# Shaping a nanobody against 4a-hydroxytetrahydrobiopterin dehydratase

An arginine projects from a helix of 4a-hydroxytetrahydrobiopterin dehydratase from Piscirickettsiaceae, offering a positive charge at the end of a long hydrocarbon stem. Around it lie acidic side chains and a nonpolar patch that runs onto a neighboring strand. This surface is our target, and the binder is a 116-residue nanobody.

Target sequence: MTLSDNSPWKVKQRPASMEAKFIFDSYEQLRTFLDDVAEQAEALSHHPNVSFGRDYASLVIYSQDGELTDLDYQLAERIEAGFQKVQQG

Starting nanobody: EVQLVESGGGLVQAGGSLGLSCSASGLIFAFYDMGWYRQAPGKQREFVARIGYRGSLNYADTVKGRFTISRDNAKNTVYLQMNSLKPEDTAVYYCSSSLSDLFEYWGQGTLVTVSS

Here is the predicted structure of the unmutated complex.
């Protein structure tokens, strides 16, 4: 389980987590992205901490187990895929 | 902190009209879907109306044609105009805001009593 070299996710310790900030050209992109985040979180039963402003969303995935697991990386990949999708629009 | 504050509740006779408003603070109002729910004593809270961030409208079947939800993003306010009120509309009315199932906030509620 590894992140690509261009991944927006930064791995942190204390606590074990993954953090990313996503920048958007419009509120429409931001809202569509957040809708997808909610869908992916529900599908994996793993929910990130989310904050946002007028053109960004900041997400933190906290490990459920004290260490990062495949589930954490799966959620991160799905969220990044959702970001790439709204960038195409 | 996010606050939703309802106003406009009161006592009204059946067949009458009443307008509710809900002022929001601490959030980017234009980004949120806004809604009204109600709870009569001893009953579950039930959906009344919702207005999406783009203006889409949804109403419970029991209020269609009688209630109108609207919003004013410049005033950070959502409204519920209630016409042809019936005793069964008696409830505490709650304002809600939500974004993408990720954020949800509730007001304290305002009491509407419809007398026969």
């Amino acid at each position: 389980m590894t992140l690509s070299d261009n991944s927006p996710w930064k791995v942190k310790q204390r606590p074990a987590s993954m953090e990313a900030k996503f920048i958007f050209d419009s509120y429409e992109q931001l809202r569509t992205f957040l809708d997808d985040v909610a869908e992916q979180a529900e599908a994996l039963s793993h929910h990130p901490n989310v904050s946002f402003g007028r053109d960004y969303a900041s997400l933190v995935i906290y490990s459920q187990d004290g260490e990062l697991t495949d589930l954490d990386y799966q959620l991160a990949e799905r969220i990044e895929a959702g970001f790439q999708k709204v960038q195409q629009g | 902190e996010v606050q939703l504050v309802e106003s406009g509740g009161g006592l009204v006779q059946a067949g009458g009209s009443l307008g509710l408003s809900c002022s929001a603070s601490g959030l980017i109002f234009a980004f949120y879907d806004m809604g009204w729910y109600r709870q009569a004593p001893g009953k579950q809270r039930e959906f009344v109306a919702r207005i999406g961030y783009r203006g889409s409208l949804n109403y419970a079947d029991t209020v269609k044609g009688r209630f109108t939800i609207s919003r004013d993003n410049a005033k950070n306010t959502v409204y519920l105009q209630m016409n042809s009120l019936k005793p069964e509309d008696t409830a505490v009315y709650y304002c809600s805001s939500s974004l993408s199932d990720l954020f949800e906030y509730w007001g304290q509620g305002t009491l509407v009593t419809v007398s026969s």

Residues are numbered sequentially along each chain, not by an antibody scheme. All the structures and outcomes here are computed from models of the interface, and none is measured.

In the starting model, CDR1 lays Ile28, Phe31 and Tyr32 over the region around the target's Phe52, while its Asp33 forms a salt bridge with that arginine, target Arg31. CDR2 contributes Tyr53 and Arg54. From CDR3, Leu99, Leu102 and Phe103 cover the nonpolar patch, and Ser100 supplies hydrogen bonds. Each trial changes the nanobody, building on the best design so far.

## 1. Ile28Asp

Judged against the starting design, Ile28Asp is predicted to diminish binding. The CDR1 isoleucine rests against the target's Gly53, and with aspartate the complex cannot be modelled reliably. Glycine has no side chain to pair with a charge, so a carboxylate may give up water here for little return.

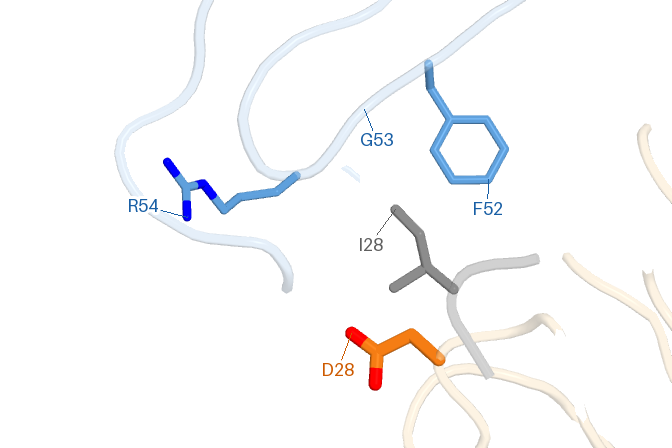
Ile28Asp near target Phe52, Gly53 and Arg54, with the old side chain in gray, the new one in orange and target residues in blue. Each close-up shows one of several predicted models, with close polar atoms joined by dashes; some don't hold up in repeat predictions, and the text doesn't count them.

## 2. Phe31Ile + Asp33Gln

Consider Phe31Ile + Asp33Gln, a CDR1 pair predicted to hurt binding greatly. Binder Phe31 contacts the target's Tyr27, Leu30, Phe52 and Arg54, and its backbone hydrogen-bonds to target Arg31, the partner of Asp33. The variant has no dependable docked position. It loses a ring and a charge together, and this trial cannot divide the blame.

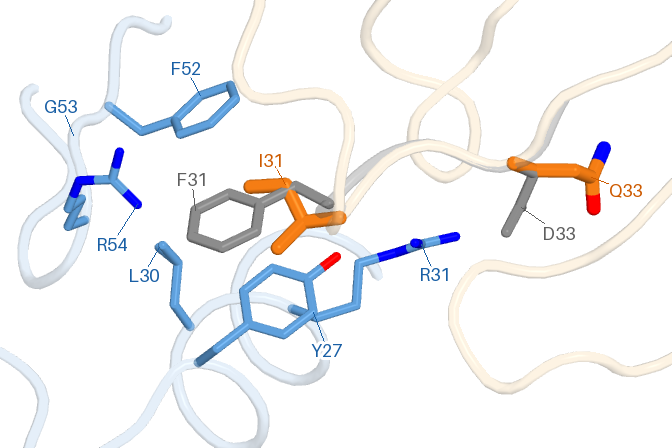
Phe31Ile + Asp33Gln laid onto the earlier pose, near target Tyr27, Leu30, Arg31 and Phe52.

## 3. Leu99Ile

Leu99Ile probably improves binding, according to the model. Both side chains reach from CDR3 to the target's Arg31, Leu34 and Phe52. Nearby, binder Ser100 loses its hydrogen bonds to target Arg31 and the Asp35 backbone, along with its Leu34 contact, and binder Asp101 comes close to the like-charged target Glu42. These shifts do not explain the gain, though isoleucine's shape may simply fit better. The change is carried forward.

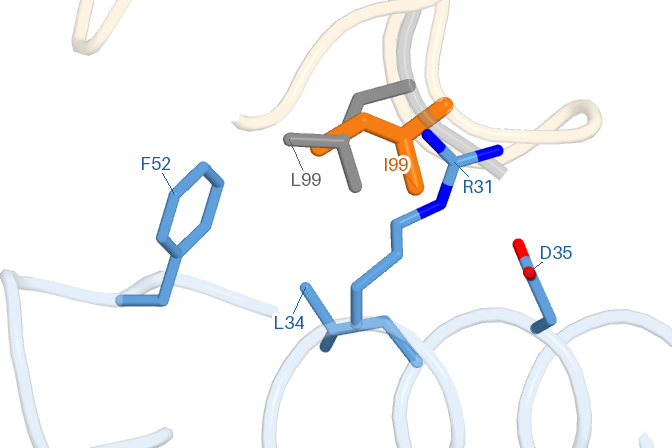
Leu99Ile among target Arg31, Leu34, Asp35 and Phe52.

## 4. Ser98Thr + Asp101Ser

For Ser98Thr + Asp101Ser, the predicted result is improved binding. At CDR3 position 98, either residue only grazes target Arg31. At 101, an aspartate near the target's Glu42 becomes a neutral serine that brushes Ala38. Relief of charge repulsion is a plausible explanation, but neither change is tested alone. Both join Leu99Ile in the best design so far.

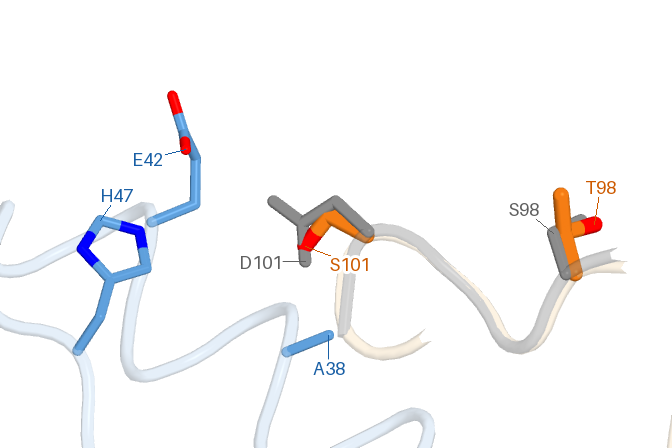
Ser98Thr + Asp101Ser, with target Ala38, Glu42 and His47.

## 5. Tyr32Val

Against the best design so far, Tyr32Val greatly diminishes predicted binding. The CDR1 tyrosine leans on target Phe52, whereas valine makes only a faint contact with target Arg31. Binder Ile28 and Phe31 also part from the target's Arg54, and Ile99 from its Leu34. The ring may therefore both cover Phe52 and brace its neighbors.

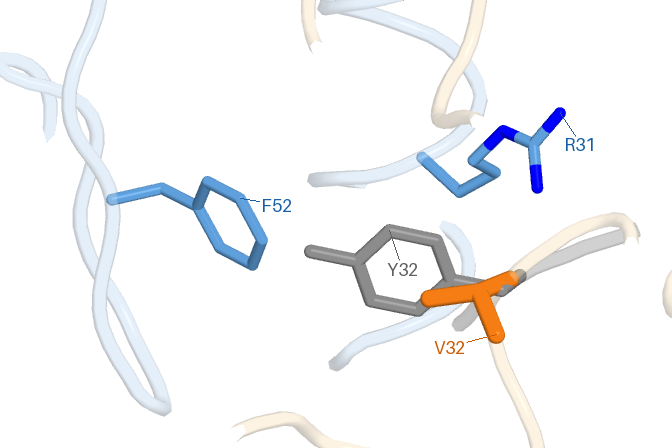
Tyr32Val beside target Arg31 and Phe52.

## 6. Ser101Leu

Now take Ser101Leu, which is expected to hurt binding. The serine skims target Ala38, while leucine extends to target Glu42, and binder Ile28 regains contact with target Gly53. Extra contact need not help: a greasy side chain against a carboxylate may displace water without replacing its hydrogen bonds. Serine stays.

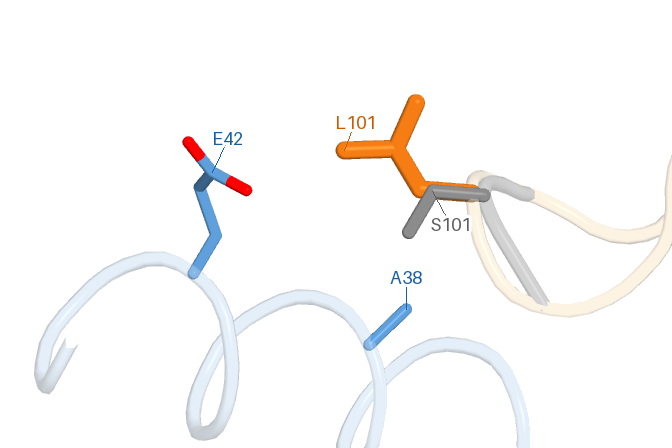
Ser101Leu near target Ala38 and Glu42.

## 7. Phe103Leu

Phe103Leu probably impairs binding, and the computed loss is large. The CDR3 phenylalanine spans the target's Val50 and Phe52, but leucine reaches only Phe52. Binder Phe31 also loses touch with target Arg54. Leucine is nonpolar too, so what seems to matter is the breadth of a flat ring lying across the strand.

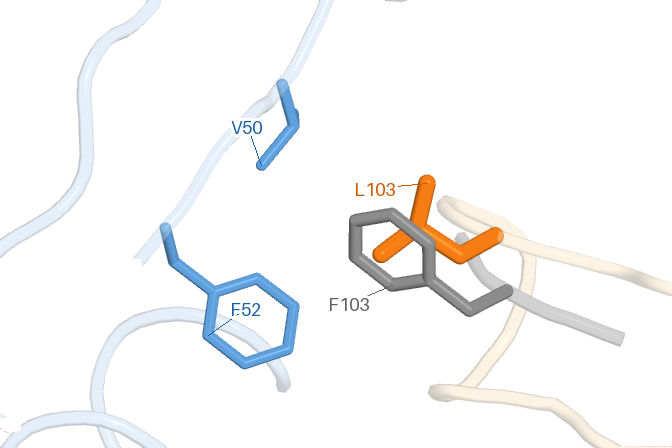
Phe103Leu against target Val50 and Phe52.

## 8. Leu102Ile

The prediction for Leu102Ile is weakened binding. This CDR3 leucine now nestles against Leu34, Val37 and Ala38 on the target helix. Isoleucine keeps these partners and adds target Val50, so the contacts alone do not account for the loss. Branching next to the backbone may be awkward here, even though the same swap is favored at position 99.

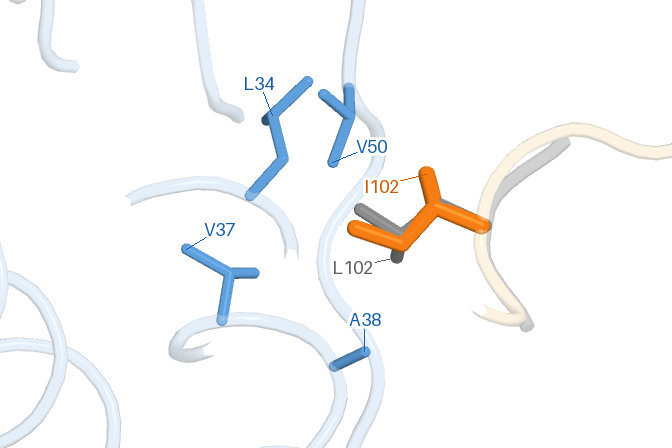
Leu102Ile among target Leu34, Val37, Ala38 and Val50.

## 9. Ser100Ile

Compared with the best design so far, Ser100Ile is predicted to bind far more weakly. The serine hydrogen-bonds to the target's Asp35. Isoleucine cannot do so through its side chain, and instead meets target Ala38. That nonpolar contact appears to be poor compensation for depriving a carboxylate of its partner.

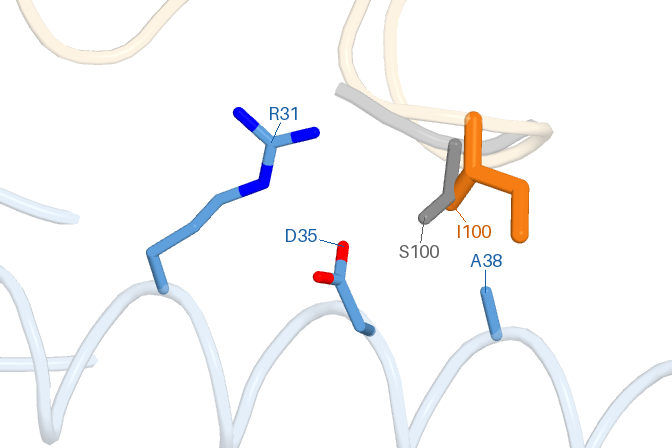
Ser100Ile near target Arg31, Asp35 and Ala38.

## 10. Ile99Val

Turning to Ile99Val, the model says it hurts binding. Valine still meets target Arg31 and Phe52 but falls short of Leu34, and binder Ile28 leaves target Arg54. There are gains as well: binder Ser100 recovers its Leu34 contact and its bond to the Asp35 backbone, and binder Arg54 settles against target Glu28. These apparently do not make up for a less well filled space at 99.

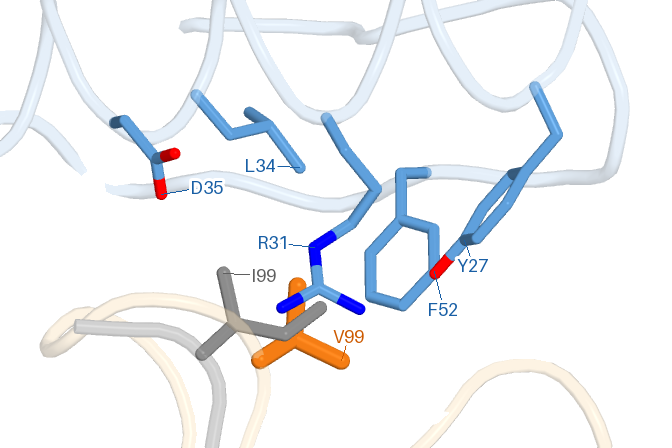
Ile99Val with target Tyr27, Arg31, Leu34, Asp35 and Phe52.

## 11. Ile99Phe

Ile99Phe is expected to impair binding severely. The ring keeps isoleucine's partners and adds target Tyr27, but its surroundings rearrange. Binder Ile28 picks up Tyr27, Phe31 picks up target Glu28, and Ser100 bonds to the target Arg31 backbone. Meanwhile Phe31 and Tyr32 both lose target Phe52, and Phe31 loses target Arg54 too. The added bulk seems to push CDR1 out of place, so isoleucine stays.

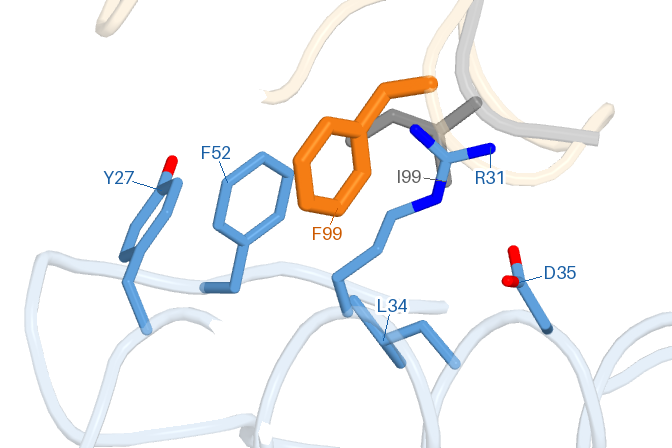
Ile99Phe with target Tyr27, Arg31, Leu34, Asp35 and Phe52.

## 12. Ser101Asn + Phe103Trp

With Ser101Asn + Phe103Trp, the computed outcome is much weaker binding. Beforehand, Ser101 lightly touches target Ala38 and Phe103 covers target Val50 and Phe52. Afterward, the placement of the nanobody is too uncertain to read contacts from. Tryptophan may be too large for the spot, but the asparagine could also contribute.

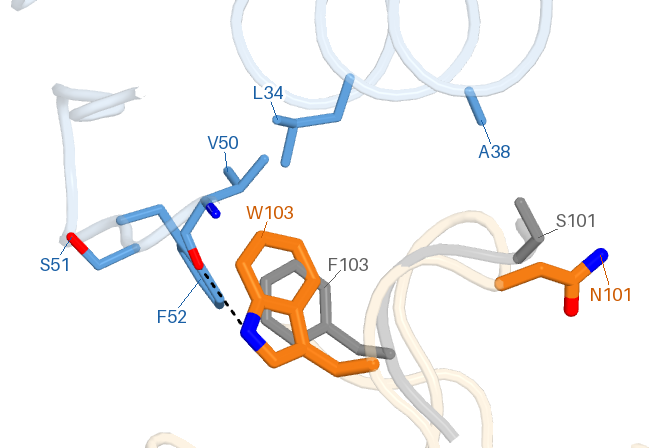
Ser101Asn + Phe103Trp near target Leu34, Ala38, Val50 and Phe52.

## 13. Leu102Val

Set against the best design so far, Leu102Val sharply diminishes predicted binding. Valine retains target Leu34 and Ala38 and gains Val50, but gives up Val37. Binder Ile99 also loses Leu34, and Ile28 loses target Arg54. Like isoleucine, valine branches close to the backbone, and it is shorter as well, which may explain why it fares worse still.

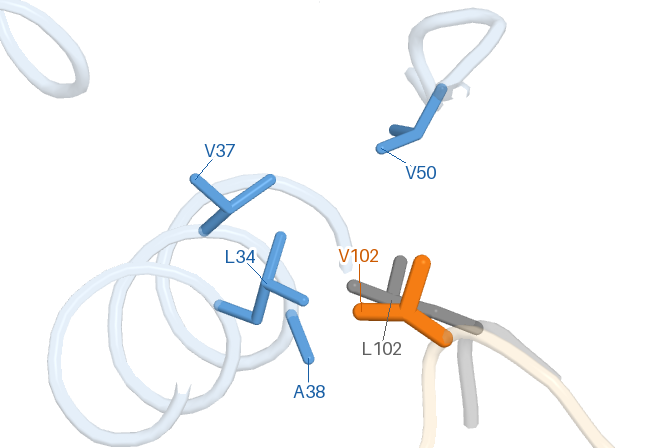
Leu102Val among target Leu34, Val37, Ala38 and Val50.

## 14. Phe31Val

Next comes Phe31Val, which is predicted to help binding. Valine gives up the target's Leu30 and Arg54 but keeps Tyr27, Phe52 and the backbone hydrogen bond to target Arg31. Binder Ile28 gains contacts with target Tyr27, Phe52 and Gly53, suggesting that the smaller side chain lets its neighbor settle closer. Val31 joins the best design so far.

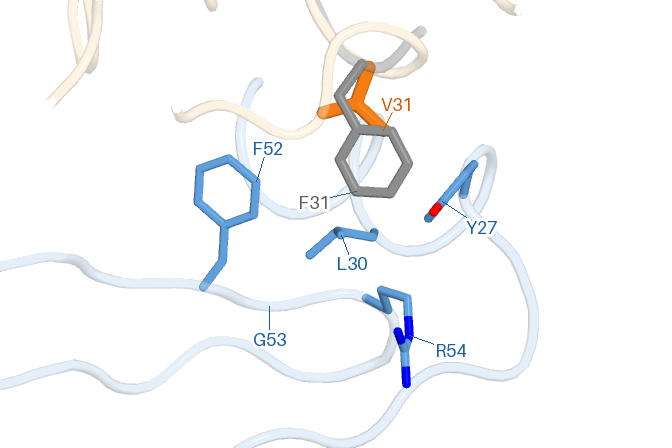
Phe31Val near target Tyr27, Leu30, Phe52, Gly53 and Arg54.

## 15. Asp33Thr

Asp33Thr probably impairs binding, going by the model. The aspartate's salt bridge to target Arg31 becomes a hydrogen bond from threonine. The partner is the same, but a neutral hydroxyl lacks the charge attraction of a carboxylate, which is the likely cost.

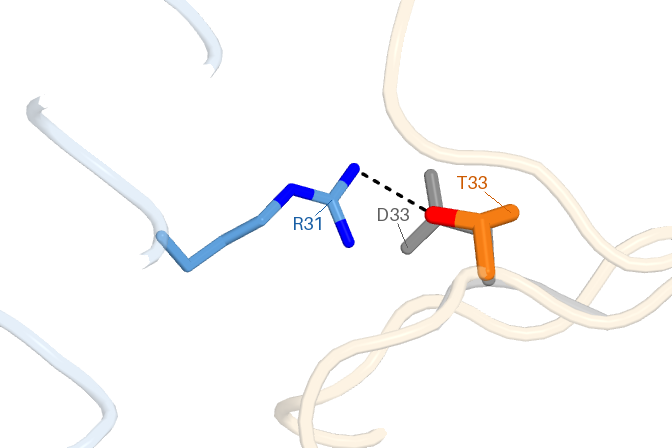
Asp33Thr facing target Arg31.

## 16. Tyr53Phe + Ile99Gln

The forecast for Tyr53Phe + Ile99Gln is greatly weakened binding. Tyr53 in CDR2 lies along target Arg31, and Ile99 meets the same arginine as well as Leu34 and Phe52. The variant yields no trustworthy arrangement of the complex. A polar amide in the nonpolar space at 99 is a reasonable suspect, although the effect of removing tyrosine's hydroxyl cannot be separated from it.

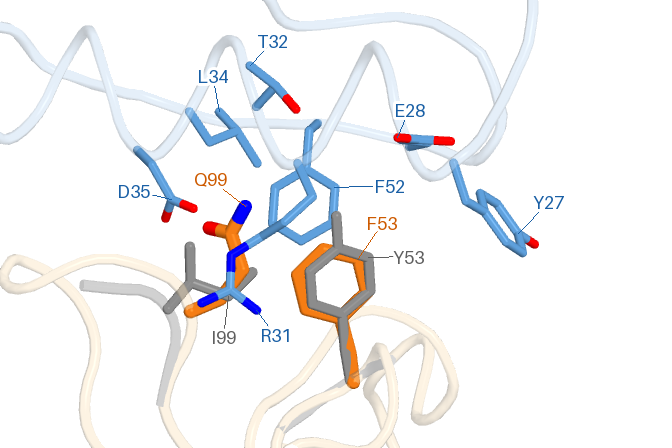
Tyr53Phe + Ile99Gln laid onto the earlier pose, near target Arg31, Leu34 and Phe52.

## 17. Asp33Gln

Relative to the best design so far, Asp33Gln confers far weaker predicted binding. Aspartate pairs with target Arg31, while glutamine leaves the model unsure where the nanobody sits. Glutamine is both neutral and longer, so it may miss even the hydrogen bond that threonine manages. This change could explain the outcome of trial 2, though it does not show whether Phe31Ile was harmless.

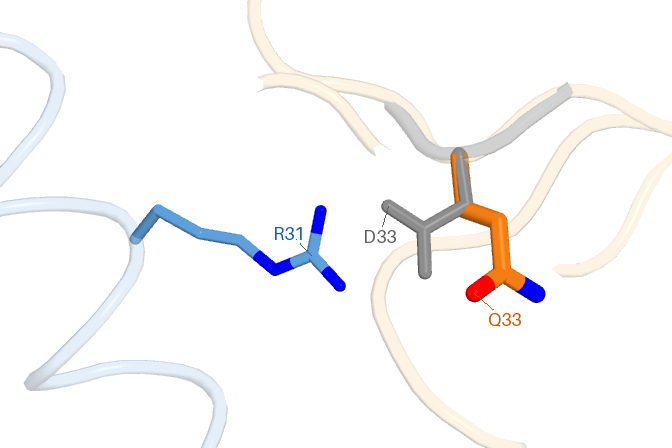
Asp33Gln laid onto the earlier pose, beside target Arg31.

## 18. Tyr53Asn

Consider Tyr53Asn, which is computed to hurt binding a great deal. The tyrosine lies against target Arg31, but asparagine hardly reaches it. An aromatic face can cover an arginine's stem and interact favorably with its charged end, and a short amide probably offers too little of either.

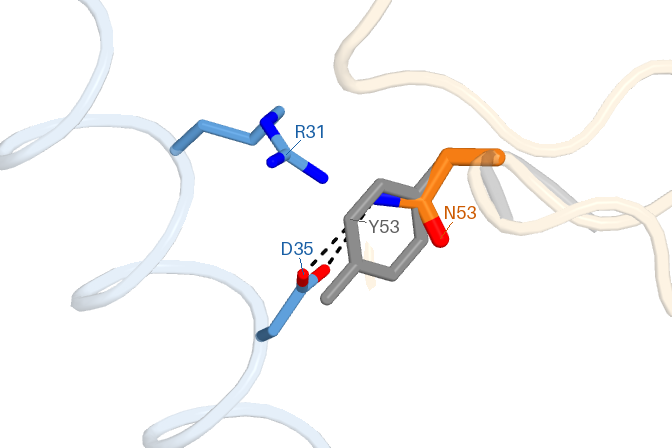
Tyr53Asn near target Arg31 and Asp35, with the old binder laid onto the new pose.

## 19. Tyr53Leu + Arg54Tyr

Tyr53Leu + Arg54Tyr probably impairs binding, by a wide predicted margin. Binder Tyr53 covers target Arg31, while binder Arg54 rests against target Glu28 and forms a salt bridge with it. With both replaced, no reliable binding position emerges. Losing the ring, the charge or both could be responsible, and CDR2 stays as it was.

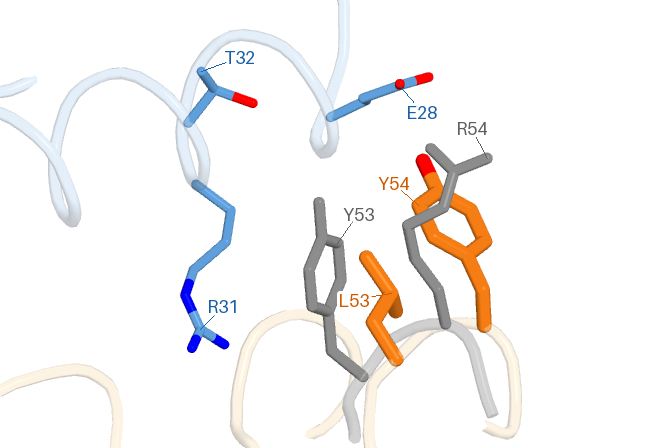
Tyr53Leu + Arg54Tyr laid onto the earlier pose, near target Glu28, Arg31 and Thr32.

## What this target wants from a binder

The best design overall comes from trial 14 and carries Phe31Val + Ser98Thr + Leu99Ile + Asp101Ser. Its interface is modelled with confidence, and it is predicted to bind far better than the starting nanobody.

Final nanobody: EVQLVESGGGLVQAGGSLGLSCSASGLIFAVYDMGWYRQAPGKQREFVARIGYRGSLNYADTVKGRFTISRDNAKNTVYLQMNSLKPEDTAVYYCSSTISSLFEYWGQGTLVTVSS

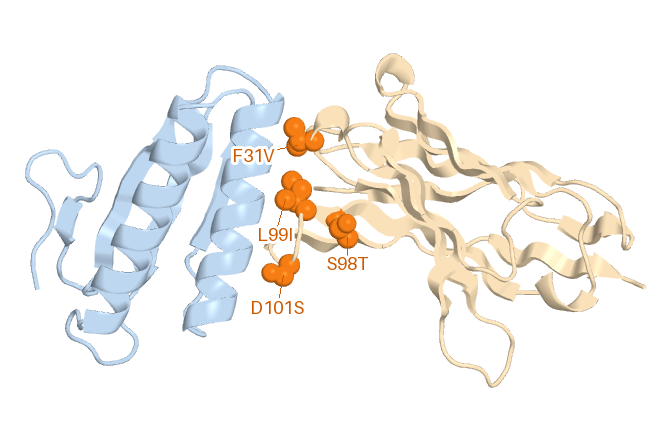
The final complex, with the target in pale blue, the binder in pale orange and side chains that differ from the start as orange spheres.

The predictions favor surrounding the target's Arg31 with a carboxylate at binder position 33, an aromatic ring at 53 and a backbone hydrogen bond from 31. The target's acidic residues are matched by binder Ser100, which hydrogen-bonds to Asp35, and binder Arg54, which pairs with Glu28, though that arginine is never changed alone. Near target Glu42, a small neutral residue at binder position 101 appears to suit best.

On the nonpolar patch, the predictions favor particular shapes. Binder Tyr32 and Phe103 bring rings to target Phe52, with Phe103 also covering Val50. Isoleucine is preferred at 99, between target Arg31, Leu34 and Phe52, and leucine at 102, against Leu34, Val37 and Ala38. A compact valine at binder position 31 seems to leave room for Ile28 to meet target Tyr27 and Phe52.

The changes to avoid, by these predictions, are neutralizing binder position 33, putting an acid at 28, placing bulky nonpolar side chains at 100 or 101, and replacing the rings at 32, 53 or 103 with smaller residues. Position 99 disfavors both valine and phenylalanine, and 102 disfavors branching next to the backbone. Throughout, a well-fitted side chain tends to count for more than an added contact.